Interviewer: The target is HEAT repeat-containing taxis protein F from Methanocorpusculum: MISIPPEYLILLRSKDKEDRRLAAEKLGAAGPAAIEAVRSLLTDPEWRLRYCAAEIIGFTAEPAGIPLLTPLLSDEKDHVRYMAVKSLGRCGTMELEPVISPMLNDENPFVRRIAAWVLSGWKI

The starting nanobody, numbered sequentially along its chain, is: QLQLVESGGGLVQAGGSMRLSCAASRNIINFIMGWHRQAPGKQRELVAKIWYRAITYADSVKGRFTISRDNTKNTVYLQMNSLKVEDTAVYYCAALQEGSTEPYWGQGTQVTVSS

Computed backbone of the complex, before any changes:
Amino acid sequence: MISIPPEYLILLRSKDKEDRRLAAEKLGAAGPAAIEAVRSLLTDPEWRLRYCAAEIIGFTAEPAGIPLLTPLLSDEKDHVRYMAVKSLGRCGTMELEPVISPMLNDENPFVRRIAAWVLSGWKI
Amino acid sequence: QLQLVESGGGLVQAGGSMRLSCAASRNIINFIMGWHRQAPGKQRELVAKIWYRAITYADSVKGRFTISRDNTKNTVYLQMNSLKVEDTAVYYCAALQEGSTEPYWGQGTQVTVSS
Repeated sequence: MISIPPEYLILLRSKDKEDRRLAAEKLGAAGPAAIEAVRSLLTDPEWRLRYCAAEIIGFTAEPAGIPLLTPLLSDEKDHVRYMAVKSLGRCGTMELEPVISPMLNDENPFVRRIAAWVLSGWKI
Repeated sequence: QLQLVESGGGLVQAGGSMRLSCAASRNIINFIMGWHRQAPGKQRELVAKIWYRAITYADSVKGRFTISRDNTKNTVYLQMNSLKVEDTAVYYCAALQEGSTEPYWGQGTQVTVSS
């Protein structure tokens, strides 16, 4: 079992957006271990932590991420809904079209745009 | 804004191998990258697609072709083994930018498999 490097968990709190994205990518490379390491963050009161957890799960590309990400499509924070859509695109296949298609009508324009991107990506 | 340059095509005998490269002009980590091909008289078809760690292959190439990418070089590869005459086509690199529904396309590289 691959351990989660603690330095990448710390880096998730960096002020630099690219540092945070790199850390999420590296954590995602740990696969199922990363999913378990961040599972509790998916319900954290701080939306930035919910966002990071969704991103990390997406970077794993594991189908096991799908049931964990799906509830976030109804998150109150638009950034979290955005990342849930994006990460479901990475973890899922065209079978998730009925789950993603309603997000084409989300109130936030960035959520609508990423939903269209995911749907297009499955068809390309 | 994004340029894709394919290389590595050419003439190869059936049963042979060939590796295609697609060099991108900028970082591709957030792109869906793919290889498509168009044989004479046929429509362009997906060959392989890579989206982070998620990989898709056309049924006709599974087990023979491998897509990979090196984000530090902004490059996507297609390793083609056990080539068949029906693999003869122009091979195109495609990139779909996050948030876009319109792919970028390379100019293509010819692969010709002789019997």

Designer: All structures and binding outcomes here are computed predictions, not laboratory measurements.

Interviewer: How would you classify the predicted effect of the binder mutation Y52W on binding?

Designer: Essentially unchanged, so the start remains the running best. Y52, in CDR2, rests against target F59 and R90. Tryptophan keeps both contacts and also reaches target E25, but the larger ring brings no clear benefit.

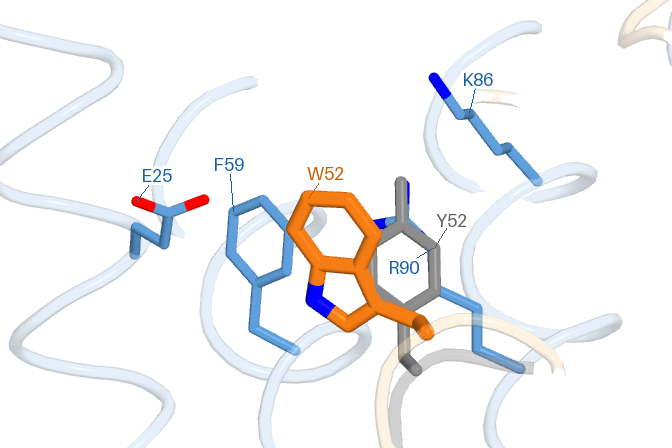
Y52W is shown near target E25, F59 and R90, with the old side chain gray, the new one orange and target residues blue. Here and below, any dashes link polar atoms that lie close in one sampled model; the text counts only contacts that most of the models share.

Interviewer: Could I29R, N30R and E98W give the binder a tighter predicted hold?

Designer: No, a far looser one, with no reliable pose. I29 and N30 in CDR1 only graze the target, whereas E98 in CDR3 makes a salt bridge to target K86 and a hydrogen bond to Y82. Losing that carboxylate is a plausible cause, though the mutations aren't separated.

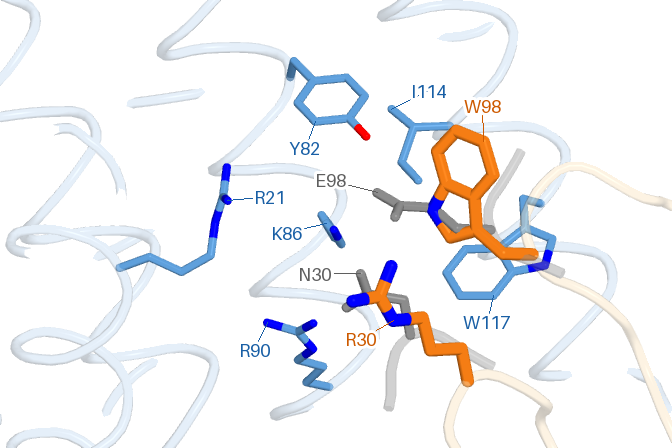
E98W and N30R are shown with target R21, Y82, K86 and W117.

Interviewer: Does the N30E, K49F, T101G variant show enhanced predicted affinity?

Designer: No, greatly diminished, and its placement is uncertain. K49 in CDR2 hydrogen-bonds to the backbone of target G121, W122 and I124, which a phenylalanine side chain cannot do. Glycine also removes the CDR3 side chain lying against target A116 and S120. Either loss, or the new charge at 30, could contribute.

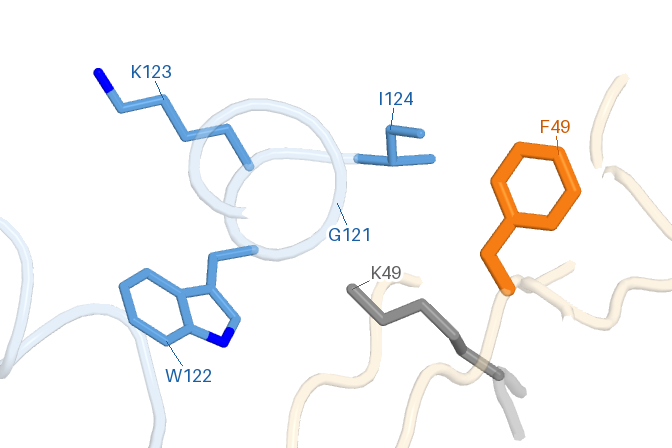
K49F is shown beside target G121, W122, K123 and I124.

Interviewer: Is the binder expected to bind better with L96V?

Designer: No, worse, without a dependable pose. L96 in CDR3 sits against target W117 and S120, and its backbone hydrogen-bonds to W117. Valine is shorter and branches closer to the backbone, so it may fall short of that surface.

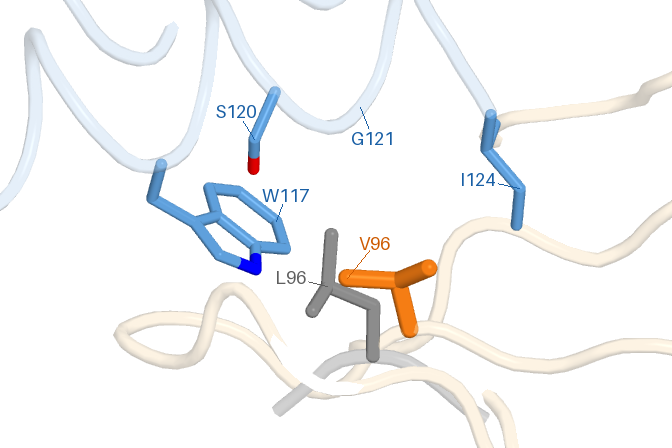
L96V is shown with target W117, S120, G121 and I124.

Interviewer: Is N30R with Y52T predicted to be favourable for binding?

Designer: Yes, favourable, and this becomes the running best. The contacts don't explain it. N30 only brushed the target, R30 sits near the like charge of target K86, and threonine gives up most of the tyrosine's contact with target F59 and R90.

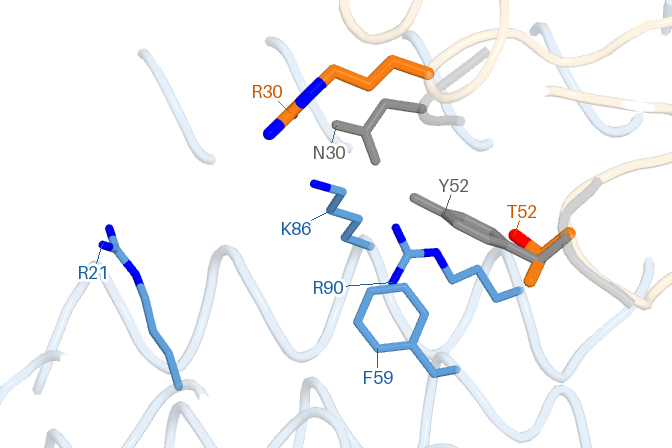
N30R and Y52T are shown with target R21, F59, K86 and R90.

Interviewer: Does R30Q leave computed binding increased, decreased or unchanged?

Designer: Sharply decreased. Glutamine avoids the like charge of target K86, yet only skims R21, R90 and W117. This single mutation suggests that arginine's length or charge matters, though the contacts don't show how.

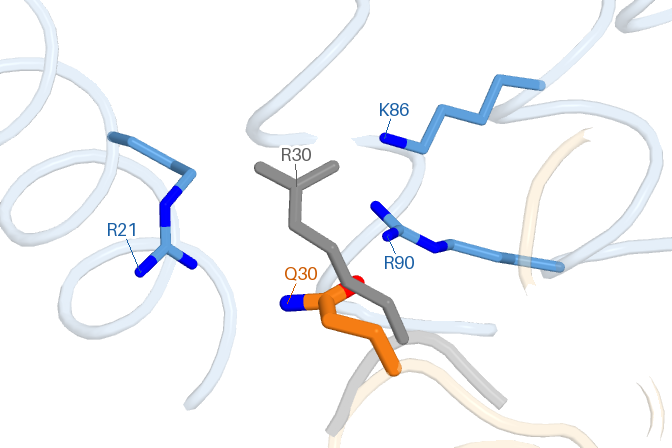
R30Q is shown near target R21, K86 and R90.

Interviewer: Could G99A tighten the modelled hold?

Designer: No, it loosens greatly, and no convincing pose emerges. G99 in CDR3 has only glancing contact with target R113 and W117. The loop may need a backbone shape that glycine permits, or lack room for a methyl group.

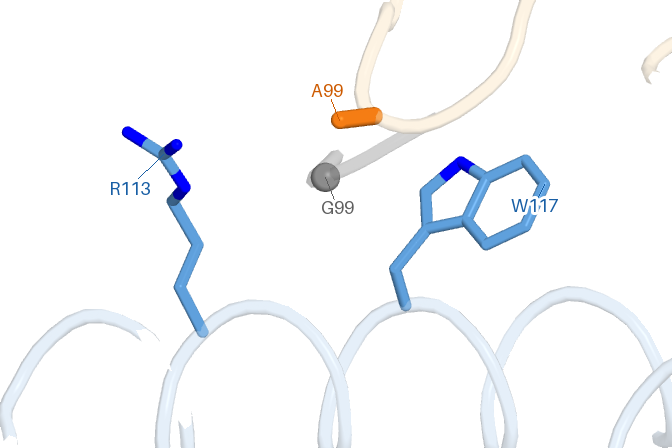
G99A is shown beside target R113 and W117.

Interviewer: Do Q97E, S100L and P103I enhance predicted affinity over the running best?

Designer: No, it is much diminished. These CDR3 positions change little in their contacts: 97 keeps its backbone bond to target W117, 100 stays peripheral, and 103 still meets target I124. However, binder E98 loses its packing against target I114, hinting at a shifted loop.

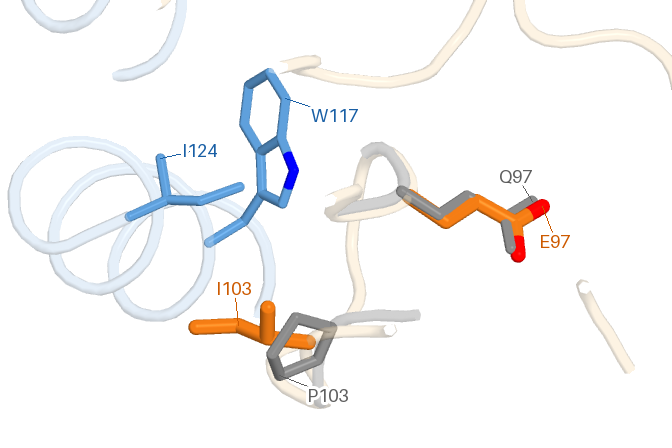
P103I and Q97E are shown with target W117 and I124.

Interviewer: Is predicted binding better with R30D, K49P and R53W?

Designer: No, far worse, with no trustworthy placement. Aspartate reverses the charge at 30, while proline removes the amine that bonds to target G121 and W122 and may distort the binder's strand. Tryptophan adds bulk where CDR2's R53 merely brushes target F59, T60 and A61. Any of these could matter.

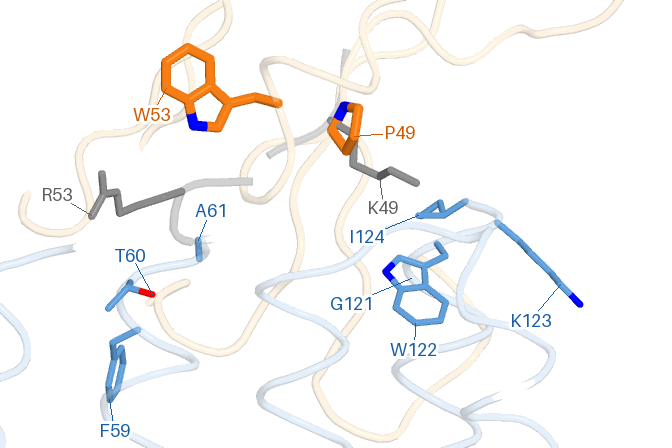
R53W and K49P are overlaid on the earlier pose, near target F59, A61, G121 and W122.

Interviewer: Would you expect I32T with P103I to favour binding?

Designer: No, the prediction is strongly unfavourable and the pose unresolved. I32 in CDR1 nestles against target W117 and G121, and binder P103 against target I124. A smaller, polar threonine may weaken the first contact, while replacing proline may loosen CDR3.

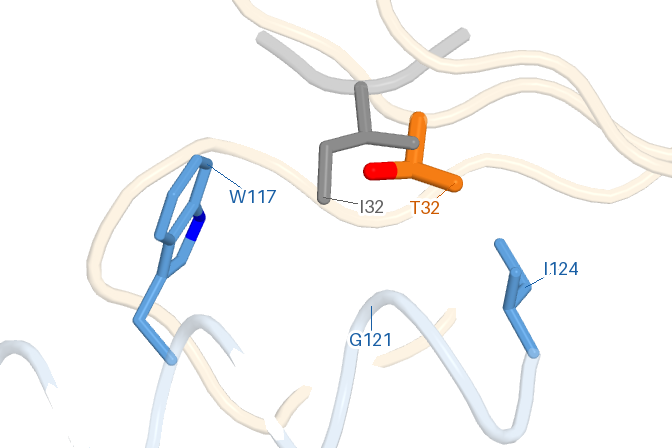
I32T is shown with target W117, G121 and I124.

Interviewer: How would you classify I28T's effect on predicted binding?

Designer: About unchanged, and it isn't carried forward. Neither residue at this CDR1 position makes lasting contact with the target, which probably explains the tolerance.

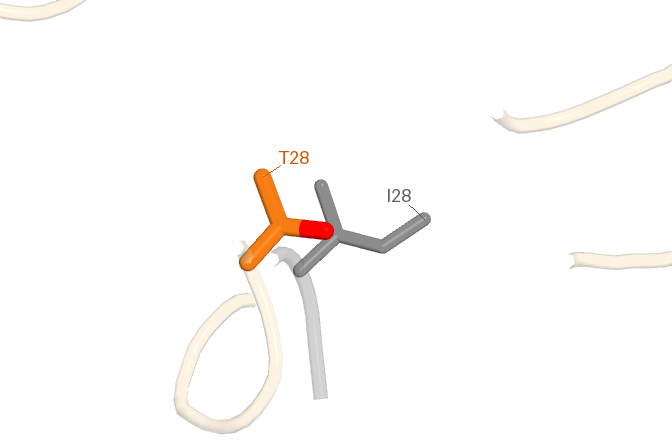
I28T is shown with no target residue close enough to draw.

Interviewer: Could W51R, T52G and Q97R give a tighter computed hold?

Designer: No, a looser one. W51 in CDR2 lies against target G89, R90, W117 and V118. Arginine there gains hydrogen bonds to the target backbone at K86 and G89, but loses V118 and brings positive charge near R90, possibly a poor trade. Binder G52 loses the threonine's light contact, while R97 retains the backbone bond to target W117.

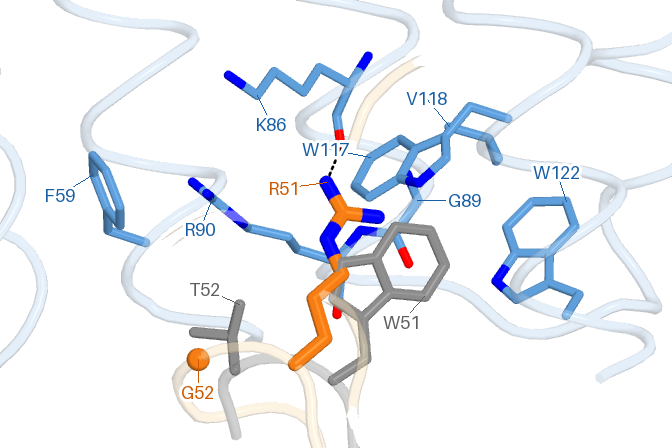
W51R and T52G are shown with target F59, G89, R90 and W117.

Interviewer: Does Q97E alone show enhanced predicted affinity?

Designer: Yes, enhanced, and it joins N30R and Y52T in the running best. Its backbone bond to target W117 is unchanged, so that contact offers no explanation. Negative charge may suit a site rich in lysine and arginine. The earlier loss with Q97E therefore probably involves S100L, P103I or both.

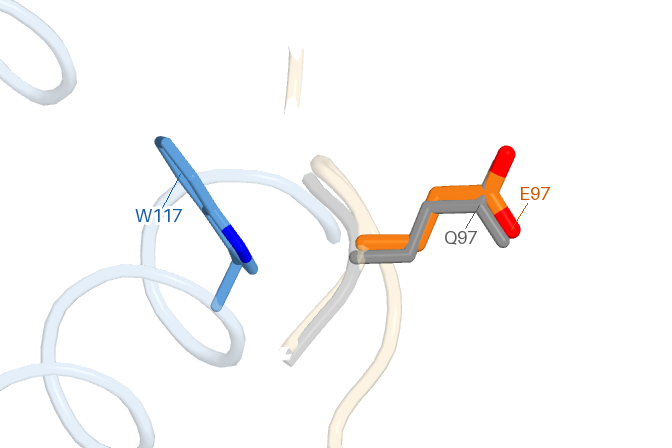
Q97E is shown beside target W117.

Interviewer: Is the binder modelled to bind better with W51Y, L96V and E98Y?

Designer: No, far worse, and it cannot be placed reliably. All three original residues press against target W117. The variant shrinks two of them and removes the salt bridge to target K86. L96V is already harmful alone in the starting design, but its share here is unknown.

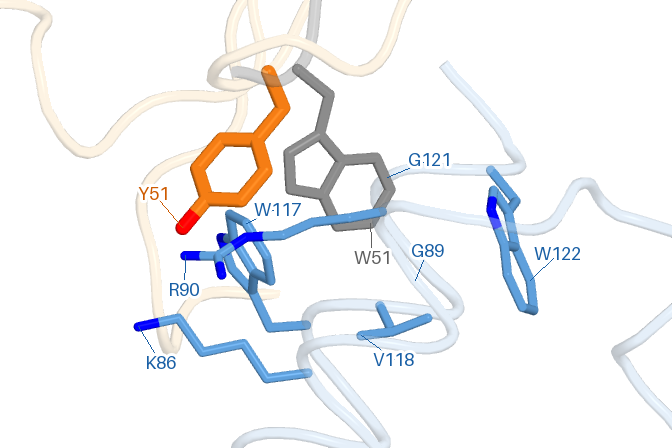
W51Y is shown with target G89, R90, W117 and V118.

Interviewer: Are R53I, T101H and P103F a favourable change for predicted binding?

Designer: No, highly unfavourable. Binder R53 now contacts target A29 and bonds to the backbone of F59. Binder T101 meets target A116 and S120, and P103 meets target I124. None of the replacements keeps a stable contact. Binder I32, K49 and W51 also lose target G121, suggesting wider disruption.

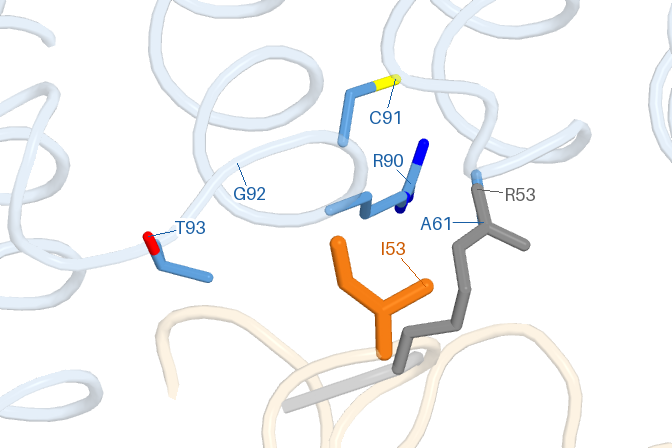
R53I is shown near target A61, R90 and C91, with the old binder overlaid on the new pose.

Interviewer: With A54W, is expected binding increased, decreased or unchanged?

Designer: Greatly decreased, with no credible pose. A54 in CDR2 lightly touches target A61 and R90. There may be too little room for an indole ring.

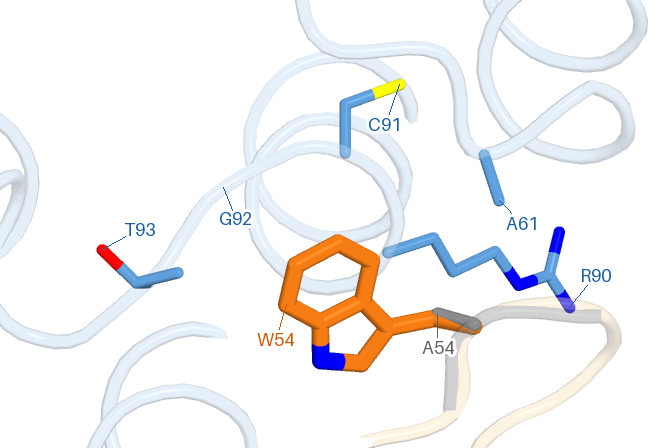
A54W is overlaid on the earlier pose, near target A61, R90 and C91.

Interviewer: Could W51L, T52Y and S100T tighten the predicted hold?

Designer: Yes, it tightens, making this the running best. Leucine keeps the tryptophan's contacts with target R90 and W117 but gives up G89, V118, G121 and W122. The restored Y52 still meets target F59, exchanging the hydrogen bond T52 has acquired with target R90 for packing on E25. Binder position 100 stays marginal, and R30 now lies near the like charge of target R21. These contacts don't clearly explain the gain, and no single mutation can be credited.

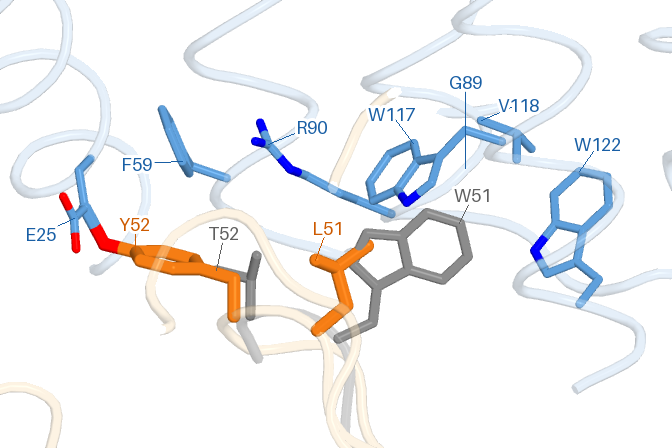
W51L and T52Y are shown with target E25, F59, R90 and W117.

Interviewer: Does the R30I, R53I, E98W variant have enhanced computed affinity?

Designer: No, severely diminished, and its pose is uncertain. In the running best, R30 forms a salt bridge with target E18, E98 forms one with target K86, and R53 rests on target A29. Hydrophobic replacements cannot form those bridges, which likely contributes.

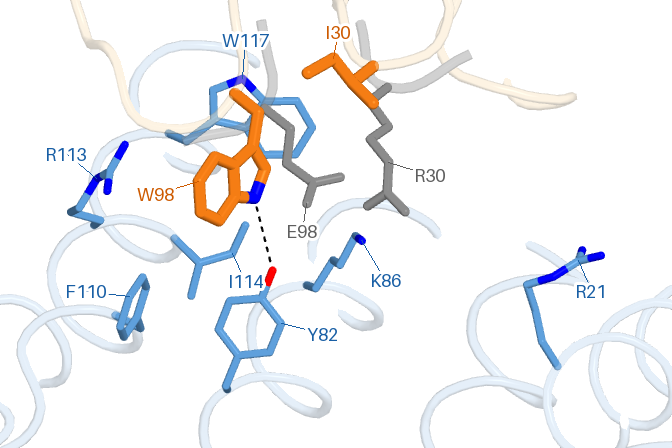
E98W and R30I are shown with target R21, Y82, K86 and W117.

Interviewer: Which design is best overall?

Designer: The one carrying N30R, W51L, Q97E and S100T, with tyrosine back at 52. It is predicted to bind far better than the start, with moderate confidence in its interface: QLQLVESGGGLVQAGGSMRLSCAASRNIIRFIMGWHRQAPGKQRELVAKILYRAITYADSVKGRFTISRDNTKNTVYLQMNSLKVEDTAVYYCAALEEGTTEPYWGQGTQVTVSS

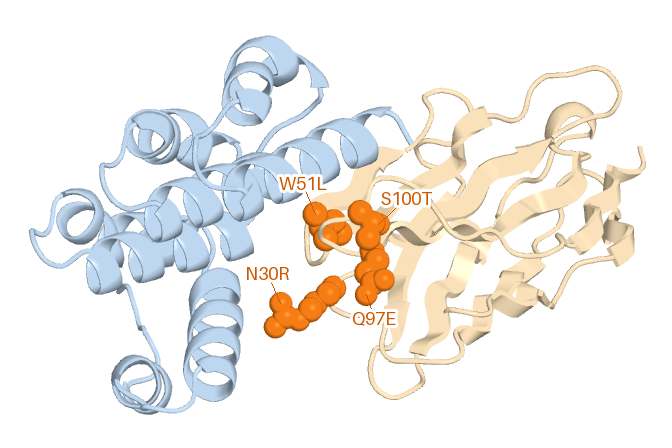
The final complex is shown with the target pale blue, the binder pale orange and side chains differing from the start as orange spheres.

Interviewer: What does this target want from a binder?

Designer: The predictions favour hydrophobic side chains around target W117, supplied by binder I32, L51 and L96. Nearby, binder T101 covers target A116 and S120, while P103 and framework H36 meet target I124. They also favour well-placed charges: arginine at 30 reaching target E18, lysine at 49 bonding to the backbone of target G121 and W122, glutamate at 98 pairing with target K86 and Y82, and another glutamate at 97. Binder position 52, beside target F59, accepts either tyrosine or tryptophan.

Single mutations argue against glutamine at 30, a bulky ring at 54, a shorter side chain at 96 and even alanine in place of G99. Replacing I32, K49, R53, E98, T101 or P103 also looks risky, though that evidence comes only from combined mutations.